Student: The target is phosphoribosyl-ATP pyrophosphatase from Pseudomonadota: MKPPSGQDIFAVLDRALAERSQADAAKSYTASLYAGGTEKICAKISEEADEVVEAAAENDDNHVVHEIADLWFHCMVLLQSRGLNAQAVQDELARRFGVSGHDEKAARHGGGESRHD

The starting minibinder is: MEKILRRLREGANASMDLFGEERISSAEEFKRLFRKVAEMYLNGASKEEILNFVSNDPEFKDYRVAASYIIFKLKHSKKLKKATKEYLKQ

Predicted complex (target, then binder):
Amino acid sequence: MKPPSGQDIFAVLDRALAERSQADAAKSYTASLYAGGTEKICAKISEEADEVVEAAAENDDNHVVHEIADLWFHCMVLLQSRGLNAQAVQDELARRFGVSGHDEKAARHGGGESRHD
Amino acid sequence: MEKILRRLREGANASMDLFGEERISSAEEFKRLFRKVAEMYLNGASKEEILNFVSNDPEFKDYRVAASYIIFKLKHSKKLKKATKEYLKQ
Repeated sequence: MKPPSGQDIFAVLDRALAERSQADAAKSYTASLYAGGTEKICAKISEEADEVVEAAAENDDNHVVHEIADLWFHCMVLLQSRGLNAQAVQDELARRFGVSGHDEKAARHGGGESRHD
Repeated sequence: MEKILRRLREGANASMDLFGEERISSAEEFKRLFRKVAEMYLNGASKEEILNFVSNDPEFKDYRVAASYIIFKLKHSKKLKKATKEYLKQ
């Protein structure tokens, strides 16, 4: 894999993980996850989530970051195995902020000749 | 320790994969790499010294990325460091 060329590490990782969909499972860990299917990928997600919780109990911030990175990696493999990517998750999160922003603007706009009489 | 070594090999292989390197499919070969890297690290060898050794070793020459991953995990996990010290006493 080439080093990230910009600020969007998720796009770089998505591309790398997608490229492994055609790779030999004997040679590529990611390909072995795809070959194992949803059950194998989800088992890894559960295991990594447990490690995040354990790391949090250790009061070691670097360890927490590293276990979360491991969890996110496997979540991204799951997304790719379903024909999705990290952008889909980013879009959902952005939608939540956009909905909140519209609601707040509407509330501030209500000072005119509105039905607040 | 077997769960820890399995997870380490999987993480190392994920790193190998991202760098375009072939995975280490042999658990026994991974254990040999891990032991050597951990022994050097815990005895005070620098990352550069360890990676140079690995790159010049006939058995481990293709595993520089995996070795770097192992060093990283040993540096940042108290749990792993403790388990490793016990493992090396065997």

Tutor: Every structure and binding outcome here is computed rather than measured.

Student: What's the verdict on R23M in the binder?

Tutor: Favourable: predicted binding improves. In this loop, arginine lies against target A26, K27 and S28, with a backbone-to-backbone hydrogen bond to K27. Methionine keeps all that, gives up a hydrogen bond to the backbone of target A25, and reaches target Y29. A flexible, nonpolar chain probably suits that aromatic ring. R23M joins the parent sequence.

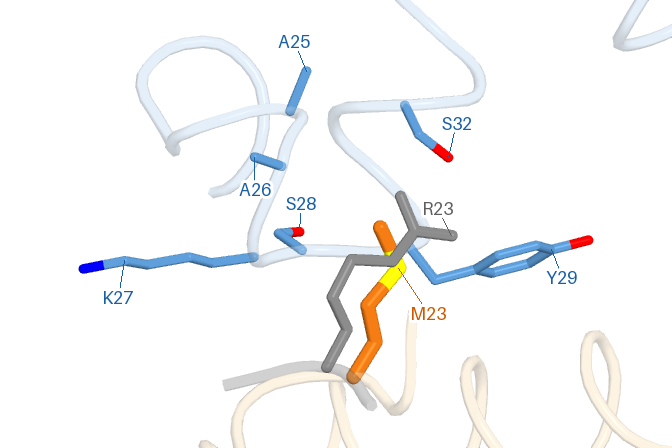
R23M beside target residues A25 to Y29, with the old side chain gray, the new one orange and the target's residues blue. Here and below, any dashes link polar atoms that lie close in one sampled model; some don't hold up in repeat predictions, and the text doesn't count them.

Student: I was wondering whether R6A makes this a weaker binder.

Tutor: Yes, it's predicted to be weaker. Binder R6, in helix 1, forms a salt bridge with target E47, while alanine makes no lasting contact. The bridge apparently outweighs the cost of sitting near the positive target K44, so R6 stays.

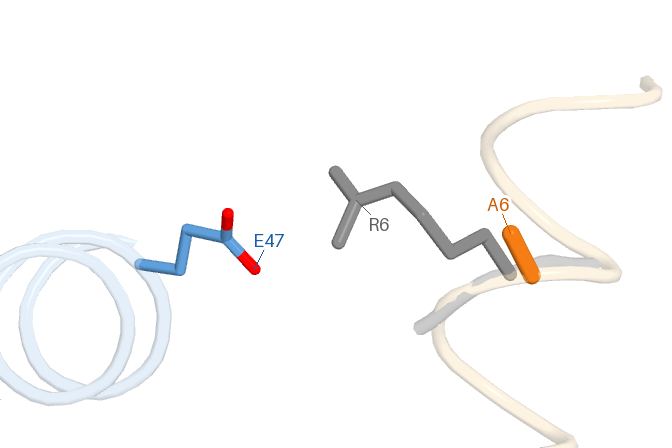
R6A with target E47.

Student: Should M23Y go into the affinity-maturation round?

Tutor: No; it's predicted to undermine binding badly. Tyrosine still touches target A26 through Y29, but the backbone hydrogen bond to target K27 disappears, as does binder E22's salt bridge to that lysine. The bulky ring may push the loop out of position.

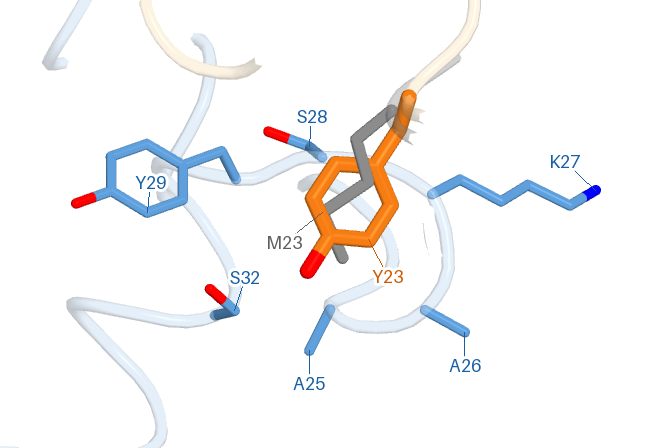
M23Y beside target residues A25 to Y29.

Student: What's the verdict on K78N?

Tutor: Unfavourable, with weaker predicted binding. Binder K78, in helix 5, rests against target E58 and hydrogen-bonds to it through the backbone. Asparagine holds neither contact, and binder Y69 also loses target H66 and D70. New salt bridges from helix 1 don't appear to compensate.

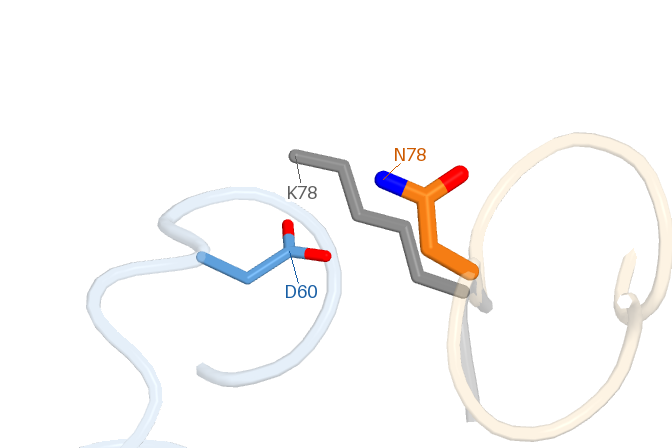
K78N near target D60, with the old binder laid onto the new pose.

Student: Might you tell me if R7K weakens binding?

Tutor: It does, in the prediction. In helix 1, binder R7 forms salt bridges with both target E47 and E51. Lysine touches both but bridges only to E51. The charge is the same, so arginine's broader charged group may be what suits this acidic patch.

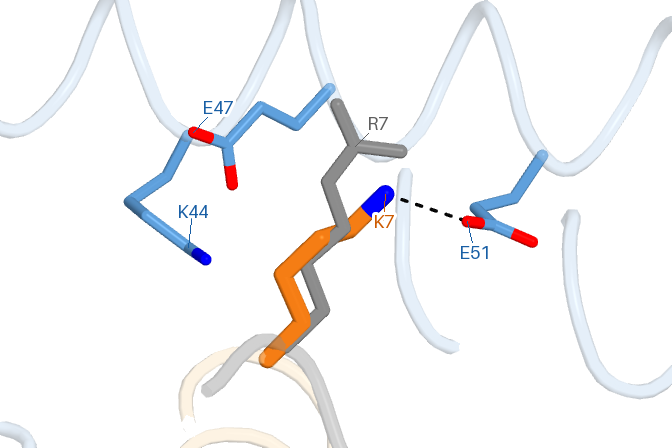
R7K with target K44, E47 and E51.

Student: Should E22D be carried forward?

Tutor: No; it seems to reduce modelled binding. Glutamate in this binder loop forms a salt bridge with target K27. Aspartate, one carbon shorter, still touches the lysine but loses the bridge, presumably for lack of reach. Contacts shift elsewhere too, so that may not be the whole cause.

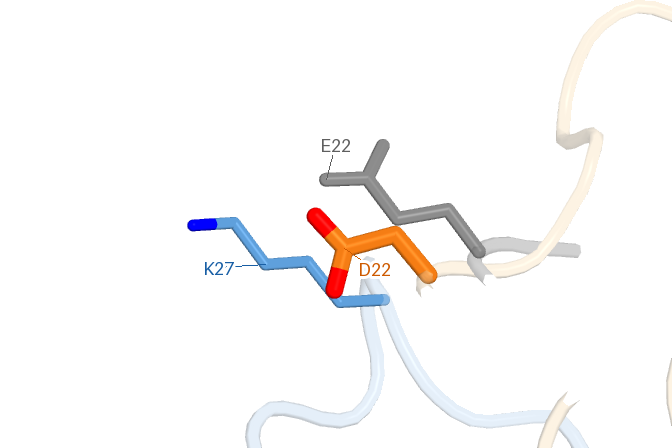
E22D with target K27.

Student: What's the verdict on the next step, Y69R?

Tutor: Favourable: computed binding improves. Tyrosine in helix 4 leans on target H66 and hydrogen-bonds to target D70. Arginine keeps the H66 contact, adds a hydrogen bond to it, and forms a salt bridge with D70. A long, positive side chain looks well matched to that pair. The parent sequence now carries R23M and Y69R.

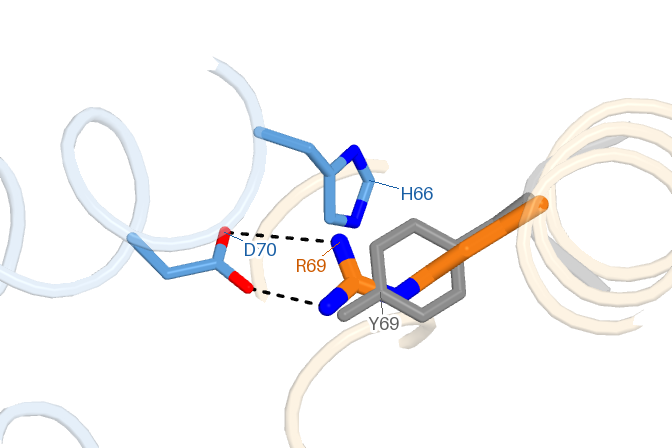
Y69R with target H66 and D70.

Student: I was wondering whether G20L makes the binder weaker.

Tutor: Yes, far weaker by prediction. This loop glycine only grazes target R20, and the leucine variant has no reliable placement on the target, so contacts can't explain the drop. The loop may need glycine's backbone freedom, or may lack room for a side chain.

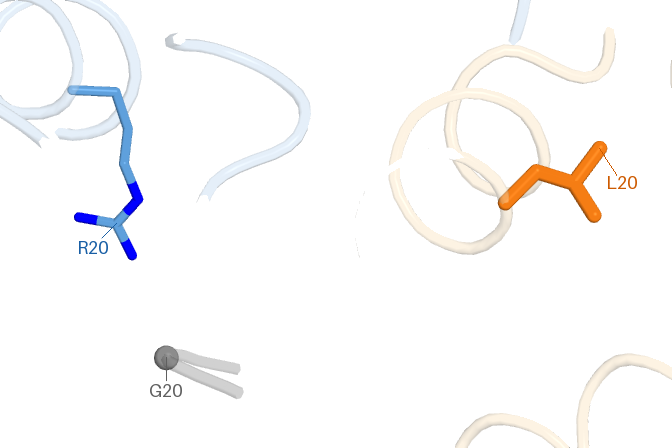
G20L near target R20, with the variant laid onto the earlier design's pose.

Student: Does M23E belong in the affinity-maturation round?

Tutor: No; it's expected to undermine binding. Glutamate keeps target S28 and Y29 and hydrogen-bonds to the Y29 backbone, but gives up methionine's contacts with target A26 and K27, including the backbone bond. Binder E22 also lets go of K27, which suggests the loop is less well seated.

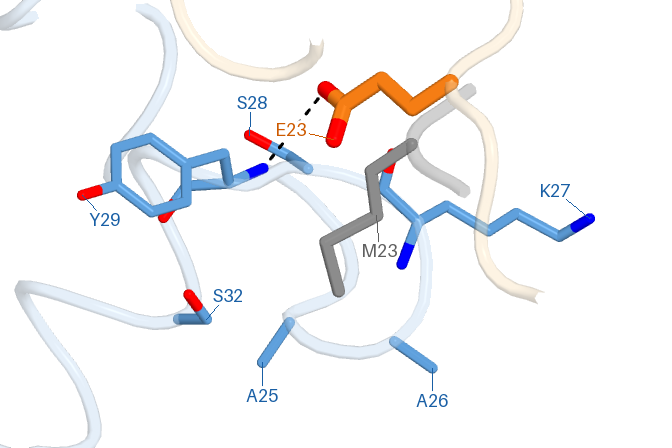
M23E beside target residues A25 to Y29.

Student: What's the verdict on F72T?

Tutor: Unfavourable: modelled binding weakens. The phenylalanine in helix 4 spans target N62 and H66, whereas threonine reaches only H66. Binder R69 loses its hold on that histidine as well, so the large ring may both cover surface and support its neighbour.

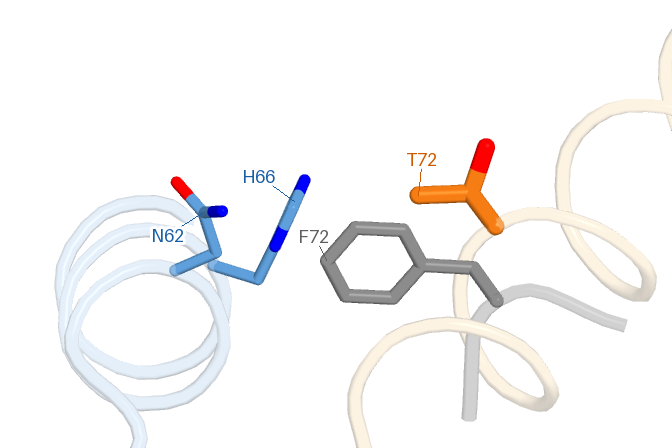
F72T with target N62 and H66.

Student: Could you tell me if N13E gives a weaker binder?

Tutor: Not weaker, just about equivalent in the prediction. Either side chain at this helix 1 position lies against target Y29, and the added charge finds no partner. The parent sequence keeps N13.

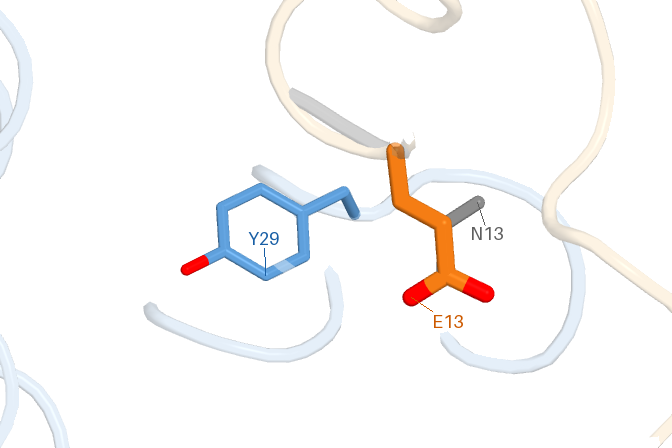
N13E with target Y29.

Student: Should R6P go into the next round?

Tutor: No; it seems to lower predicted affinity. As with alanine, the salt bridge to target E47 goes and nothing steady replaces it. Proline may also strain helix 1, but the missing bridge is the explanation that fits both mutations.

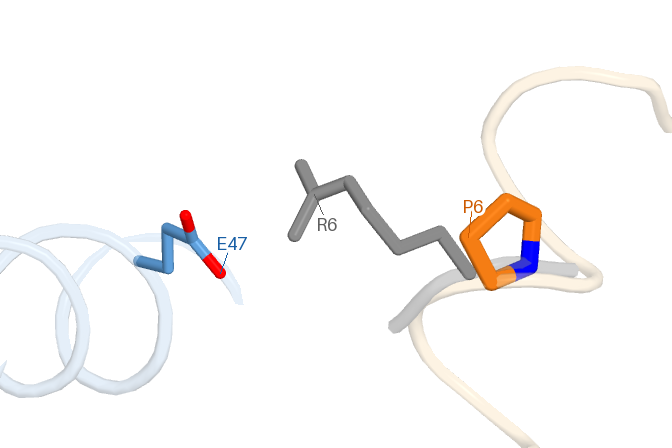
R6P with target E47.

Student: And the verdict on M23V?

Tutor: Unfavourable, with weaker computed binding. Valine preserves the backbone bond to target K27 and still touches S28 and Y29, but no longer reaches target A26. Being nonpolar apparently isn't enough; methionine's longer, unbranched shape seems to matter too.

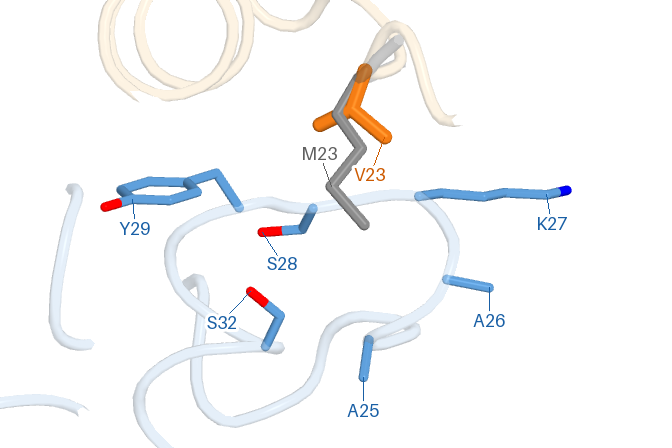
M23V beside target residues A25 to Y29.

Student: I was wondering whether K73S weakens binding.

Tutor: Yes, weaker binding is predicted. Binder K73, in helix 4, forms salt bridges with target E51 and E67. Serine trades both for a hydrogen bond to target H66, while binder R69 loses contact with that histidine. A short, neutral residue looks a poor match for these acids.

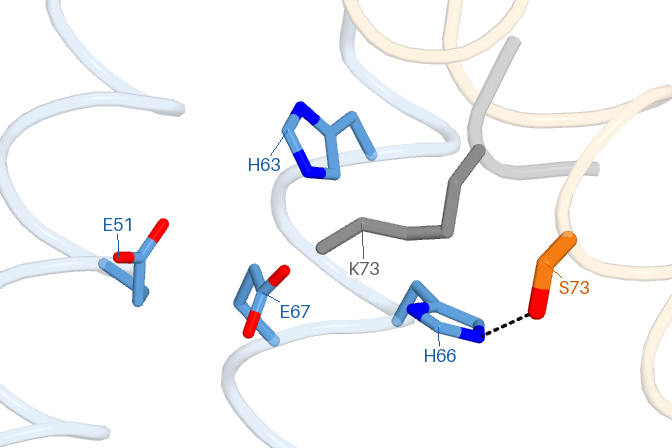
K73S with target E51, H63, H66 and E67.

Student: Should A14M go into the affinity-maturation round?

Tutor: Optional; predicted binding seems about the same. Alanine in helix 1 sits against target Y29 and F73. Methionine keeps both and reaches target D70, but binder L18 loses target L13. The gain and loss may cancel, and the parent sequence keeps alanine.

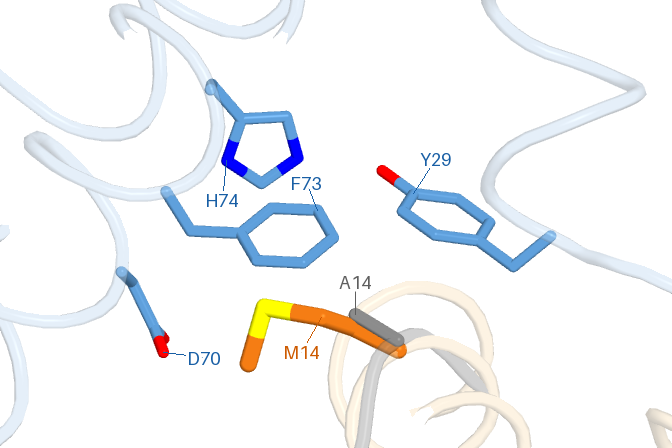
A14M with target Y29, D70, F73 and H74.

Student: What's the verdict on E10Q?

Tutor: Unfavourable: expected binding falls. Binder E10, in helix 1, touches target Y29 and forms a salt bridge with target K44. Glutamine reduces that bridge to a hydrogen bond and loses Y29. The negative charge seems worth having, even with target E47 nearby.

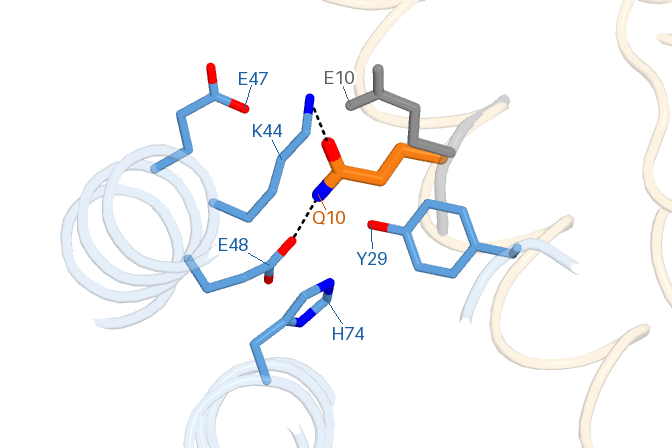
E10Q with target Y29, K44 and E47.

Student: Might M23D make this a weaker binder?

Tutor: Yes, as modelled. Aspartate touches target K27 and S28 and hydrogen-bonds to the Y29 backbone, but lacks methionine's packing against A26 and Y29 and its backbone bond to K27. As in the glutamate step, binder E22 separates from target K27, so an acid here seems to unsettle the loop.

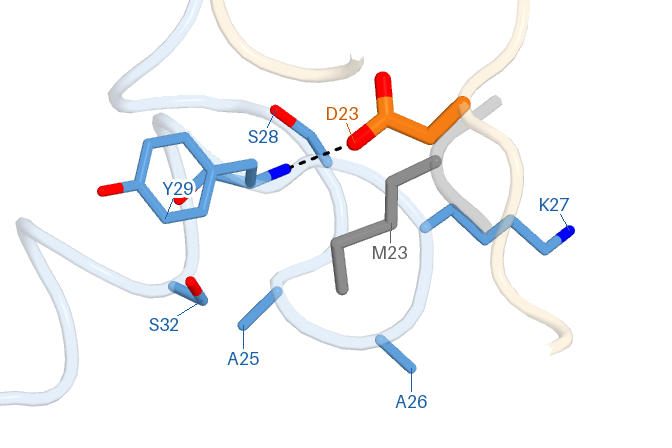
M23D beside target residues A25 to Y29.

Student: Should D17E be carried forward?

Tutor: No; it's predicted to undermine binding. Binder D17, in helix 1, has a salt bridge to target R20 within a web of hydrogen bonds to target R20, S28 and T30. Glutamate keeps the bridge but loses the backbone bond to R20 and the bond to T30's side chain, and binder E22's bridge to target K27 also breaks. The extra carbon probably spoils a close fit.

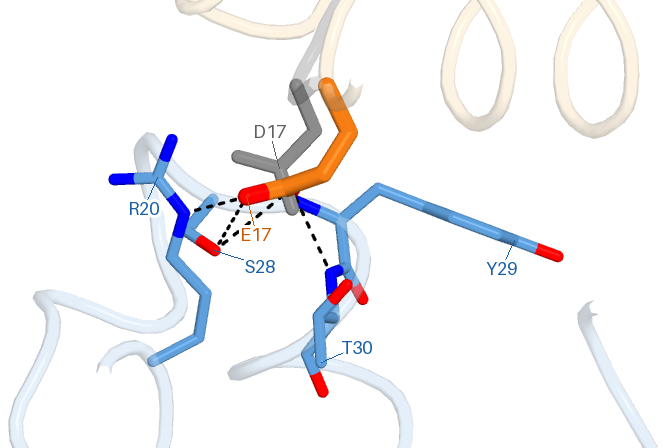
D17E with target R20, S28, Y29 and T30.

Student: Which design comes out best overall?

Tutor: The one carrying R23M and Y69R, which has a confidently modelled interface and is predicted to bind far better than the start. Its sequence is: MEKILRRLREGANASMDLFGEEMISSAEEFKRLFRKVAEMYLNGASKEEILNFVSNDPEFKDYRVAASRIIFKLKHSKKLKKATKEYLKQ

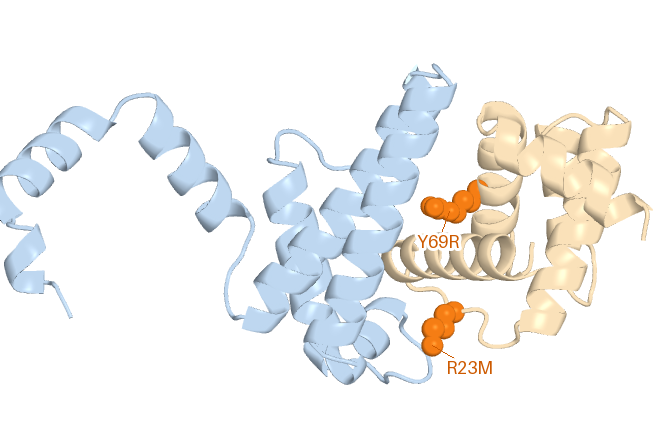
The final complex, with the target pale blue, the binder pale orange and the side chains changed by R23M and Y69R as orange spheres.

Student: So what does this target want from a binder?

Tutor: The predictions favour long, positive side chains facing its acidic helices: binder R6 and R7 at target E47, binder R69 at target D70, and binder K73 at target E51 and E67. Its basic residues call for acids, with binder E10 at target K44, D17 at target R20 and E22 at target K27. For packing, they favour methionine at binder position 23 along target A26 to Y29, phenylalanine at 72 across target N62 and H66, and lysine at 78 against target E58.

Binder positions 13 and 14 each tolerate the one mutation tried. The predictions argue against leucine in place of binder G20, against tyrosine, valine or an acid at 23, and against removing salt bridges. Even swaps that keep the charge at 7, 17 and 22 lower predicted binding, so length and shape appear to matter alongside charge.